Scientist: The target is a ubiquitin-like domain-containing protein from Coriobacteriaceae, possibly just one domain of it: MAKVMFDVLLPSTGRHYDFWVPEDMPMQQVSQLVAEAMQVAEPDYYEAAPDAALMYVPTGEIQEPSATAAEIGFTDGDAFVLV

The starting nanobody, numbered sequentially along its chain, is: EVQLLESGGGLVQAGDSLRLSCAASGRTSSIARVGWFRQAPGKEREFVAAINWDDDDTYYADSVKGRFTISRDNAKNTVYLQMNSLKPEDTAIYYCAASVVEIRGGKPNPKLMNYWGQGTQVTVSS

Computed backbone of the complex, before any changes:
């Protein structure tokens, strides 16, 4: 099984949400699925956009669209902001 | 990339039992959760039961608790819905669905499902 748990901050609520994501999926697709799930969870505070992205907190960077969590080496609990 | 095939639907009488199966194929390692949803004519699709692919935690709609049991066979990549004490109001098309990304501990929601089966009819006569 190849899943990783991301800690995702949603700025509009100030809350952290744990997401299980496939580690072998391109980060662009992961970002879109996380955004869609966040919109379902927080419809009054977040609307998913086509350019939604996960910014990795330690570096402040958005990953290359085709890179996967496995290739980058993300592990459970790695922190992101949904932007 | 994930295909879902439901089976086991049919016509039964009130009080009978029926077992639905959902066989998953393709990139099944990407599945976070498999759920059963149902839609009666003229009604919105509603949640019935779900099981997490990794930890086997289960979820049930209140209307089926104590009567329906969801389970999974890891070796066969198959999810089962055992439906006991069936009632006419259980009549619906039953859909298997799989999500790829879920918030940990989040409640099942059809809007999060990425892959859907074609459905299997369950009809319960009075």
């Amino acid at each position: 099984m190849a899943k990783v748990m991301f800690d995702v901050l949603l700025p509009s609520t100030g809350r952290h949400y744990d997401f299980w994501v496939p580690e072998d999926m391109p980060m662009q697709q992961v970002s879109q699925l996380v955004a869609e799930a966040m919109q379902v969870a927080e419809p009054d505070y977040y609307e998913a956009a086509p350019d939604a992205a996960l910014m990795y907190v330690p570096t402040g960077e958005i990953q290359e669209p085709s890179a996967t969590a496995a290739e980058i080496g993300f592990t459970d609990g790695d922190a992101f902001v949904l932007v | 990339e994930v295909q879902l095939l439901e089976s086991g639907g049919g016509l039964v009488q009130a009080g009978d039992s029926l077992r639905l199966s959902c066989a998953a194929s393709g990139r099944t390692s990407s599945i976070a959760r498999v759920g059963w949803f149902r839609q009666a004519p003229g009604k919105e699709r509603e949640f019935v039961a779900a099981i997490n692919w990794d930890d086997d935690d289960t979820y049930y709609a209140d209307s089926v608790k104590g009567r329906f049991t969801i389970s999974r066979d890891n070796a066969k990549n198959t999810v089962y819905l055992q439906m006991n004490s069936l009632k006419p109001e259980d009549t619906a098309i039953y859909y298997c669905a799989a999500s790829v990304v879920e918030i940990r501990g989040g409640k099942p929601n059809p809007k999060l499902m990425n892959y859907w089966g074609q459905g299997t009819q369950v009809t319960v006569s009075s």

Colleague: All the structures and changes in binding here are predictions, not measurements.

Scientist: Does lysine in place of the binder's Arg104, in CDR3, tend to improve or spoil binding?

Colleague: It seems to do neither in the prediction, so the starting design stays as the baseline. Both residues lie against the target's Asp18 and make a backbone hydrogen bond with it, but only arginine adds a salt bridge. That charge pairing appears dispensable while the backbone bond holds.

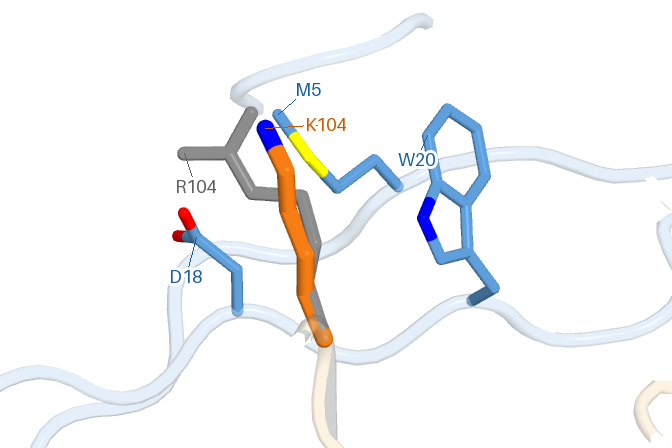
Lysine in place of Arg104 near the target's Met5, Asp18 and Trp20, with the old side chain gray, the new one orange and target residues blue. Throughout, dashed lines are the polar contacts of just the one model drawn; a bond that most other predictions lack is treated as absent in the text.

Scientist: Should I prioritize tryptophan in place of Val101, also in CDR3?

Colleague: No, deprioritize it; predicted binding falls sharply. The binder's valine nestles among the target's Phe19, Val21, Leu33 and Val34, a hydrophobic patch between strand and helix. The mutant can't be placed reliably on the target, so its contacts are unknown, but tryptophan is probably too bulky for that space.

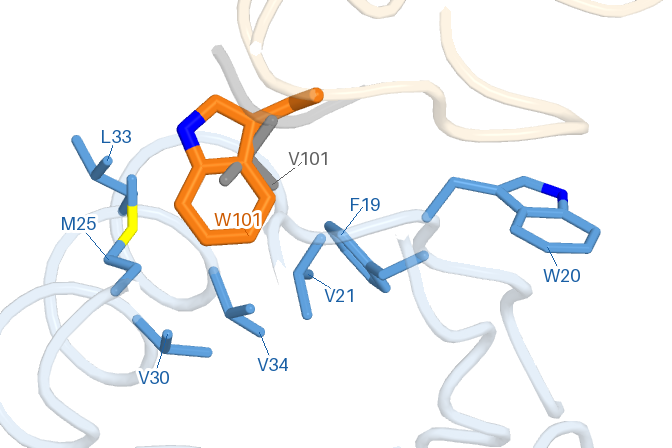
Tryptophan in place of Val101, with the target's Phe19, Val21, Leu33 and Val34.

Scientist: Is lysine in place of Ile31, in CDR1, an upgrade?

Colleague: No, a large predicted downgrade. Isoleucine only grazes the target's Lys3, whereas the new lysine lies against it and forms a backbone hydrogen bond. Meanwhile the binder's Ser30 loses its hold on the target's Lys3 and Pro22. Putting two positive charges together may be the cost, along with disturbing the loop.

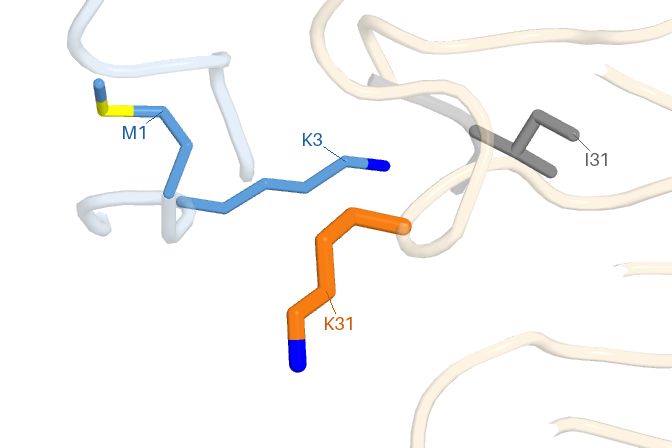
Lysine in place of Ile31, beside the target's Met1 and Lys3.

Scientist: Is binding gained or reduced with valine in place of Ala32, next along CDR1?

Colleague: Gained, in the prediction, and this mutant becomes the baseline. Alanine just brushes the target's Lys3, while valine reaches the target's Trp20. The backbone hydrogen bonds to Lys3 shift from the binder's Ser30 and Val100 to Ser29 and Ile31, and Asp54 in CDR2 gains a salt bridge to it. A slightly larger nonpolar side chain seems to fill a gap and reseat the loop.

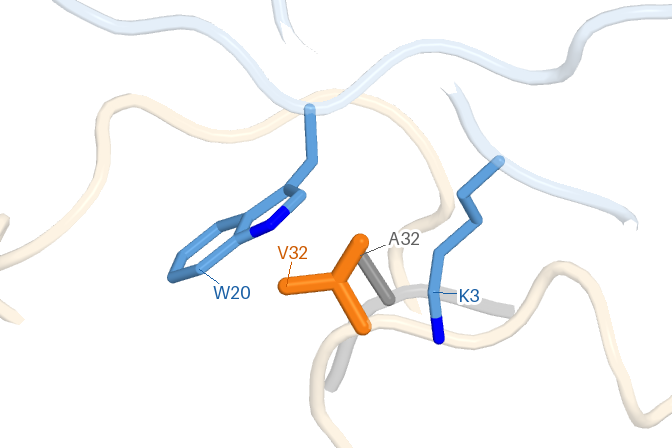
Valine in place of Ala32, with the target's Lys3 and Trp20.

Scientist: True or false: tyrosine in place of Val100, together with valine in place of Glu102, both in CDR3, makes a weaker binder.

Colleague: True, it is predicted to be weaker, so neither edit stays. Tyrosine trades valine's contact with the target's Pro22 for Met25 and Leu33, and the binder's Val102 keeps the backbone hydrogen bond to the target's Trp20. However, CDR1 loses its hydrogen bonds to Lys3 and its contact with Trp20. That may explain the decline, but either edit could be responsible.

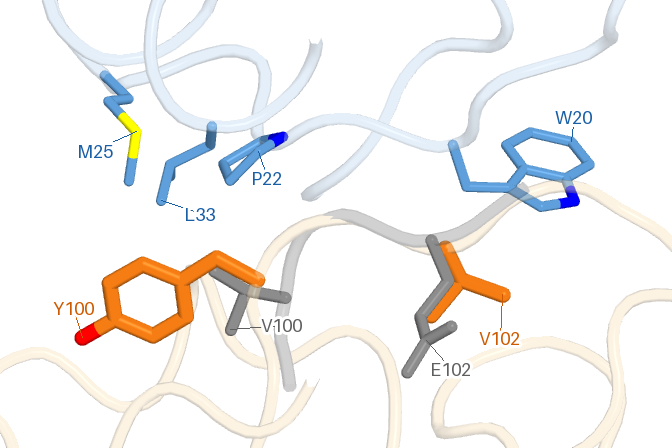
Tyrosine in place of Val100 and valine in place of Glu102, with the target's Trp20, Pro22, Met25 and Leu33.

Scientist: Is asparagine in place of Ser29 in CDR1, with arginine in place of Asn114 in CDR3, a gain-of-affinity change?

Colleague: No, it reduces predicted affinity. The binder's Asn29 keeps the backbone hydrogen bond to the target's Lys3 and adds contact with Ala2. Arg114 rests against the target's Leu33, which asparagine hardly reached. A charge beside that hydrophobic residue could be unfavorable, but the contacts show no clear cause.

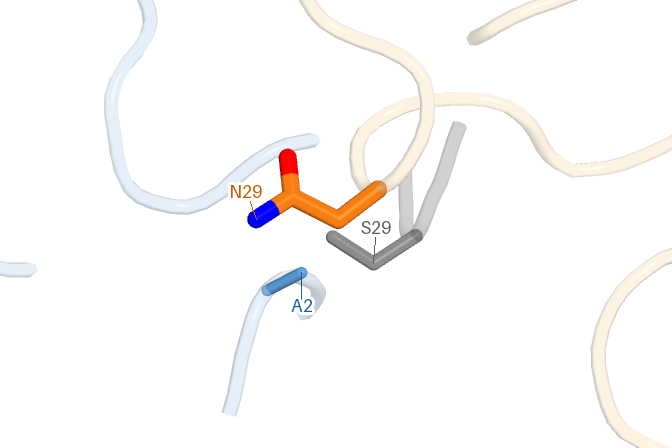
Asparagine in place of Ser29, beside the target's Ala2.

Scientist: Does tyrosine in place of Asp54 in CDR2, with glycine in place of Leu112 in CDR3, tend to improve or spoil binding?

Colleague: It tends to spoil it in the model. The binder's position 54 gives up its salt bridge with the target's Lys3 for contact with Trp20. Leucine covers Ala37 and Val40 on the target's helix, while glycine, lacking a side chain, scarcely reaches Val40. Losing that hydrophobic cover is a plausible cost, though the edits aren't separated.

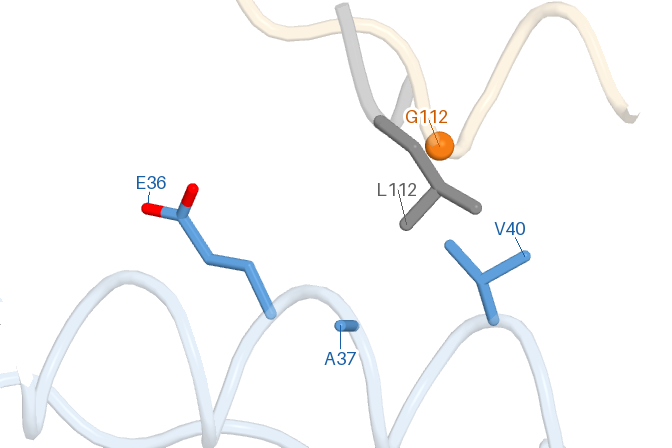
Glycine in place of Leu112, facing the target's Glu36, Ala37 and Val40.

Scientist: Should I prioritize aspartate in place of Ser30 in CDR1, plus asparagine in place of Asp54?

Colleague: No particular reason; predicted binding is about the same, and the baseline stands. The binder's Asp30 touches the target's Pro22 as serine does. Asn54 loses the salt bridge and only skims the target's Lys3 and Trp20. Either that bridge matters little, or something offsets its loss, perhaps the added contacts of the binder's Val32 and Val101.

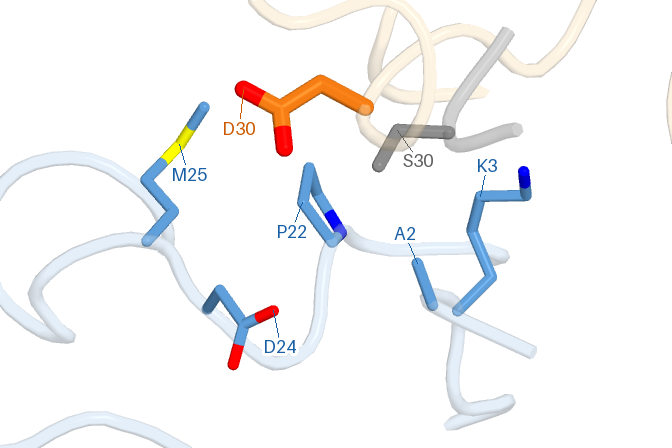
Aspartate in place of Ser30, near the target's Lys3, Pro22, Asp24 and Met25.

Scientist: Is phenylalanine in place of Glu102 an upgrade?

Colleague: No, a severe downgrade by prediction. The binder's glutamate pairs backbone to backbone with the target's Trp20, along a strand. The mutant yields no trustworthy bound structure. A bulky ring might disturb that pairing, or the negative charge might matter, but there are no new contacts to judge from.

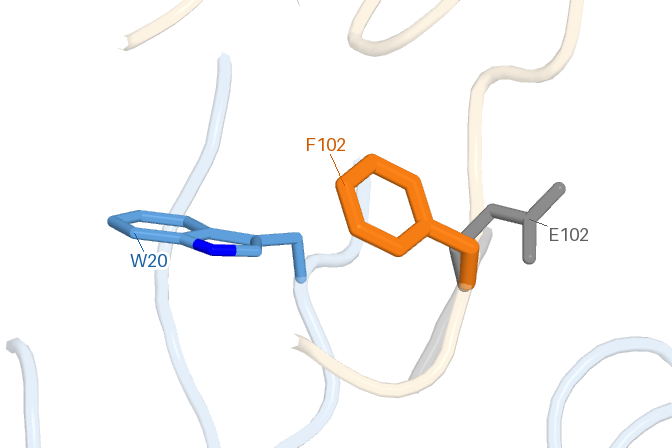
Phenylalanine in place of Glu102, beside the target's Trp20.

Scientist: Is binding gained or reduced with phenylalanine in place of Ser29 and tryptophan in place of Ser30?

Colleague: Neither; it's essentially unchanged in the prediction, so the serines stay. The binder's Phe29 keeps the backbone bond to the target's Lys3 and meets Met1. Trp30 extends beyond the target's Pro22 to Met25 and Asp24, hydrogen bonding with the latter. But the binder's Val32, Val100 and Asn109 lose the target's Trp20, Pro22 and Val40, respectively. The rings evidently fit, and gains and losses may cancel.

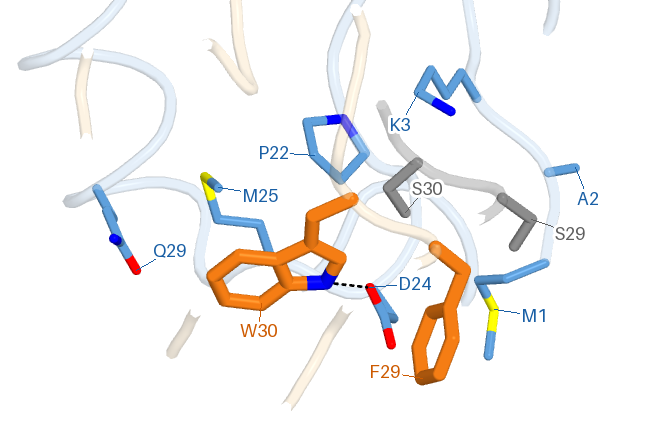
Phenylalanine in place of Ser29 and tryptophan in place of Ser30, with the target's Met1, Lys3, Pro22, Asp24 and Met25.

Scientist: True or false: phenylalanine in place of Ser30, with methionine in place of Leu112, makes a weaker binder.

Colleague: False, it is predicted to be stronger, and both edits join Val32 in the baseline. Where serine meets only the target's Pro22, phenylalanine spreads across Pro22, Asp24 and Met25. Methionine preserves leucine's contacts with the target's Ala37 and Val40. The ring's broader coverage is an appealing explanation, but tryptophan covered the same residues with no net gain, and methionine may contribute too.

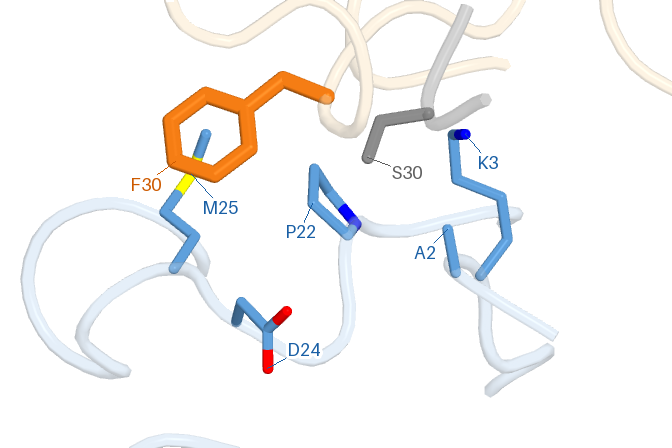
Phenylalanine in place of Ser30, with the target's Pro22, Asp24 and Met25.

Scientist: Is phenylalanine in place of Glu102, now with leucine in place of Ile103, a gain-of-affinity change?

Colleague: No, it greatly reduces predicted affinity. The binder's Phe102 keeps the backbone bond to the target's Trp20 and also leans against it. Leu103 touches the target's Tyr17 as well as Phe19, while the binder's Ser29 loses its bond to Lys3. Those contacts hardly explain so large a drop. Phenylalanine is the likelier cause, having fared badly alone.

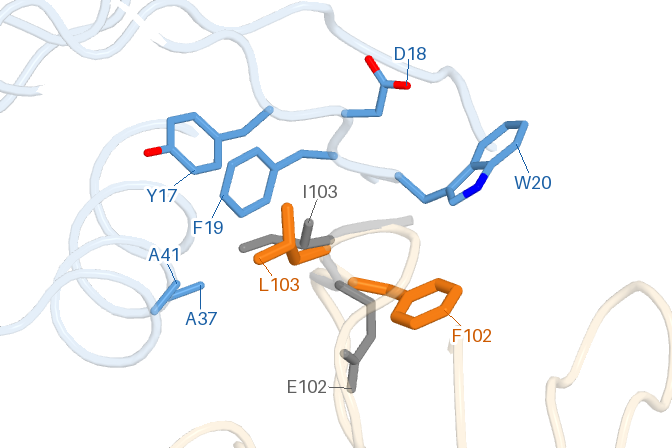
Phenylalanine in place of Glu102 and leucine in place of Ile103, with the target's Tyr17, Phe19 and Trp20.

Scientist: Does leucine in place of Val100 tend to improve or spoil binding?

Colleague: It tends to improve it in the model, and the edit joins the baseline. Here the binder's valine only brushes the surrounding target residues, whereas the longer leucine settles against Met25 and Leu33. That seems to outweigh the binder's Val101 losing the target's Phe19 and Val34. Tyrosine also reached Met25 and Leu33 in a mutant that fared worse, so shape may matter, though it came with another edit.

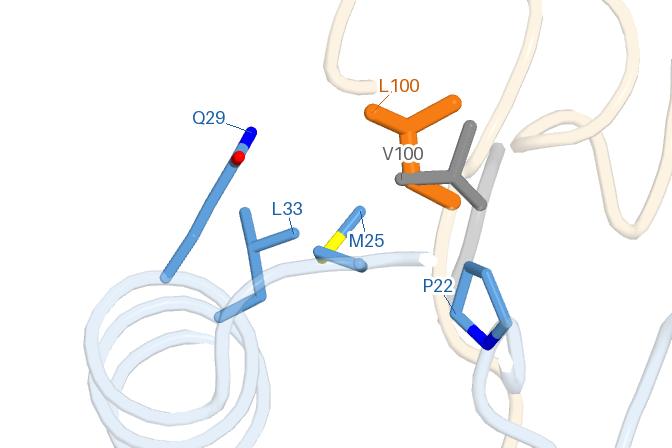
Leucine in place of Val100, with the target's Pro22, Met25, Gln29 and Leu33.

Scientist: Should I prioritize glutamate in place of Val101?

Colleague: No, deprioritize it; expected binding drops steeply. The binder's valine now sits against the target's Val21 and Leu33, and with glutamate the modelled complex is too uncertain to read. Burying a charge among nonpolar side chains, without a partner to replace water, is probably very costly.

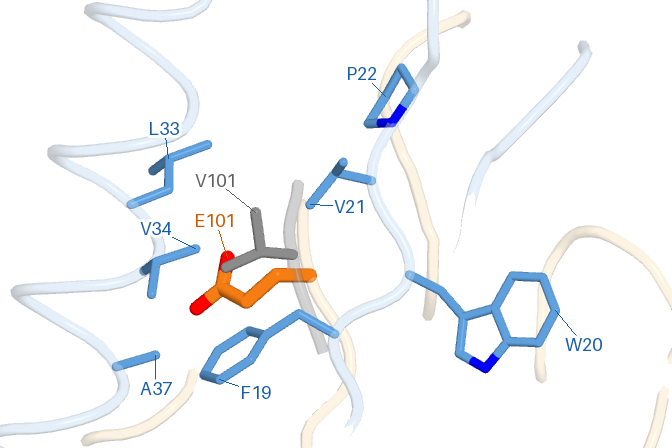
Glutamate in place of Val101, with the target's Phe19, Val21, Leu33 and Val34.

Scientist: Is tyrosine in place of Glu102 an upgrade?

Colleague: No, a major predicted downgrade. Tyrosine retains the backbone bond to the target's Trp20 and adds contact with it, but the binder's Ser29, Ile31 and Asp54 lose their polar links to the target's Lys3. Every mutant replacing this glutamate fares worse, including the one with valine. Its charge may help hold the region around Lys3 together, although no direct contact shows that.

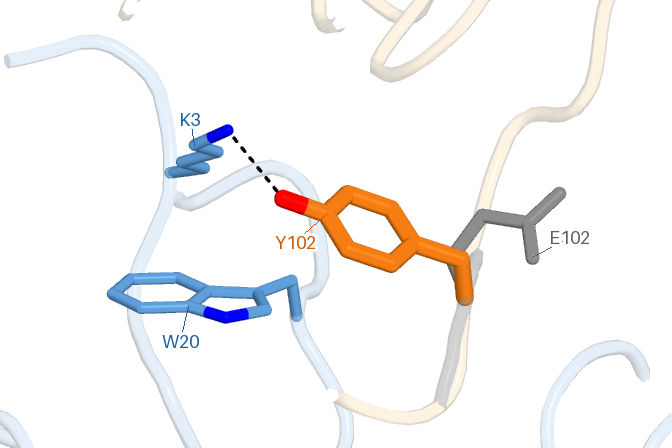
Tyrosine in place of Glu102, with the target's Lys3 and Trp20.

Scientist: Is binding gained or reduced with isoleucine in place of Val101?

Colleague: Reduced, in the prediction, though less than with tryptophan or glutamate. Isoleucine keeps valine's contacts with the target's Val21 and Leu33 and adds Phe19 and Val34. Touching more residues needn't mean fitting better: even an extra methyl group may crowd this site.

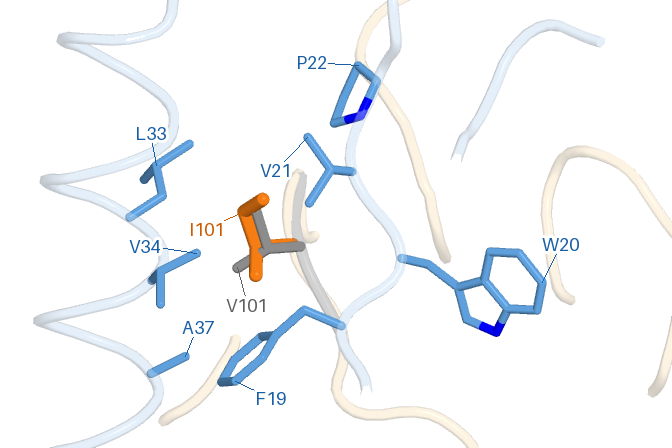
Isoleucine in place of Val101, with the target's Phe19, Val21, Leu33 and Val34.

Scientist: Which design is best overall?

Colleague: The one carrying Phe30, Val32, Leu100 and Met112. It has a confidently modelled interface and is predicted to bind far better than the start: EVQLLESGGGLVQAGDSLRLSCAASGRTSFIVRVGWFRQAPGKEREFVAAINWDDDDTYYADSVKGRFTISRDNAKNTVYLQMNSLKPEDTAIYYCAASLVEIRGGKPNPKMMNYWGQGTQVTVSS

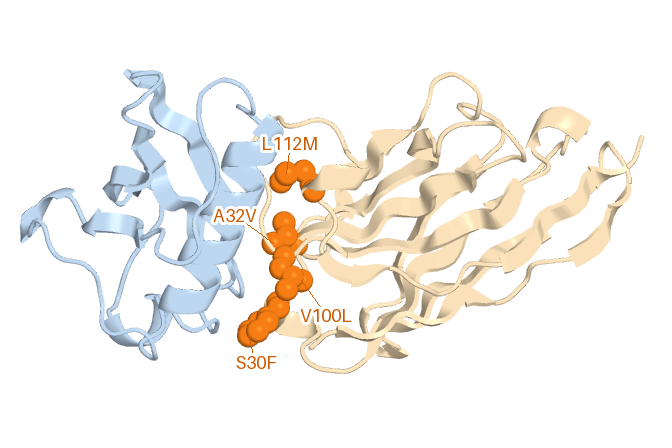
The final complex, with the target pale blue, the binder pale orange and side chains that differ from the start as orange spheres.

Scientist: What does this target want from a binder?

Colleague: The predictions favor a CDR3 that pairs its backbone with the target's Asp18 and Trp20 through positions 104 and 102. They prefer glutamate at 102 and accept arginine or lysine at 104. Around that pairing they favor closely fitted hydrophobic side chains: Leu100 against the target's Met25 and Leu33, a small Val101 against Val21 and Leu33, and Ile103 on Phe19.

In CDR1 they favor valine at 32, with backbone bonds from 29 and 31 to the target's Lys3. Phe30 over the target's Pro22, Asp24 and Met25 and Met112 over its Ala37 and Val40 are favored as a pair. The binder's Asp54 forms a salt bridge with Lys3 but may be replaceable.

They argue against lysine at the binder's position 31, added bulk or a negative charge at 101, aromatic rings at 102 and, less certainly, removing the side chain at 112.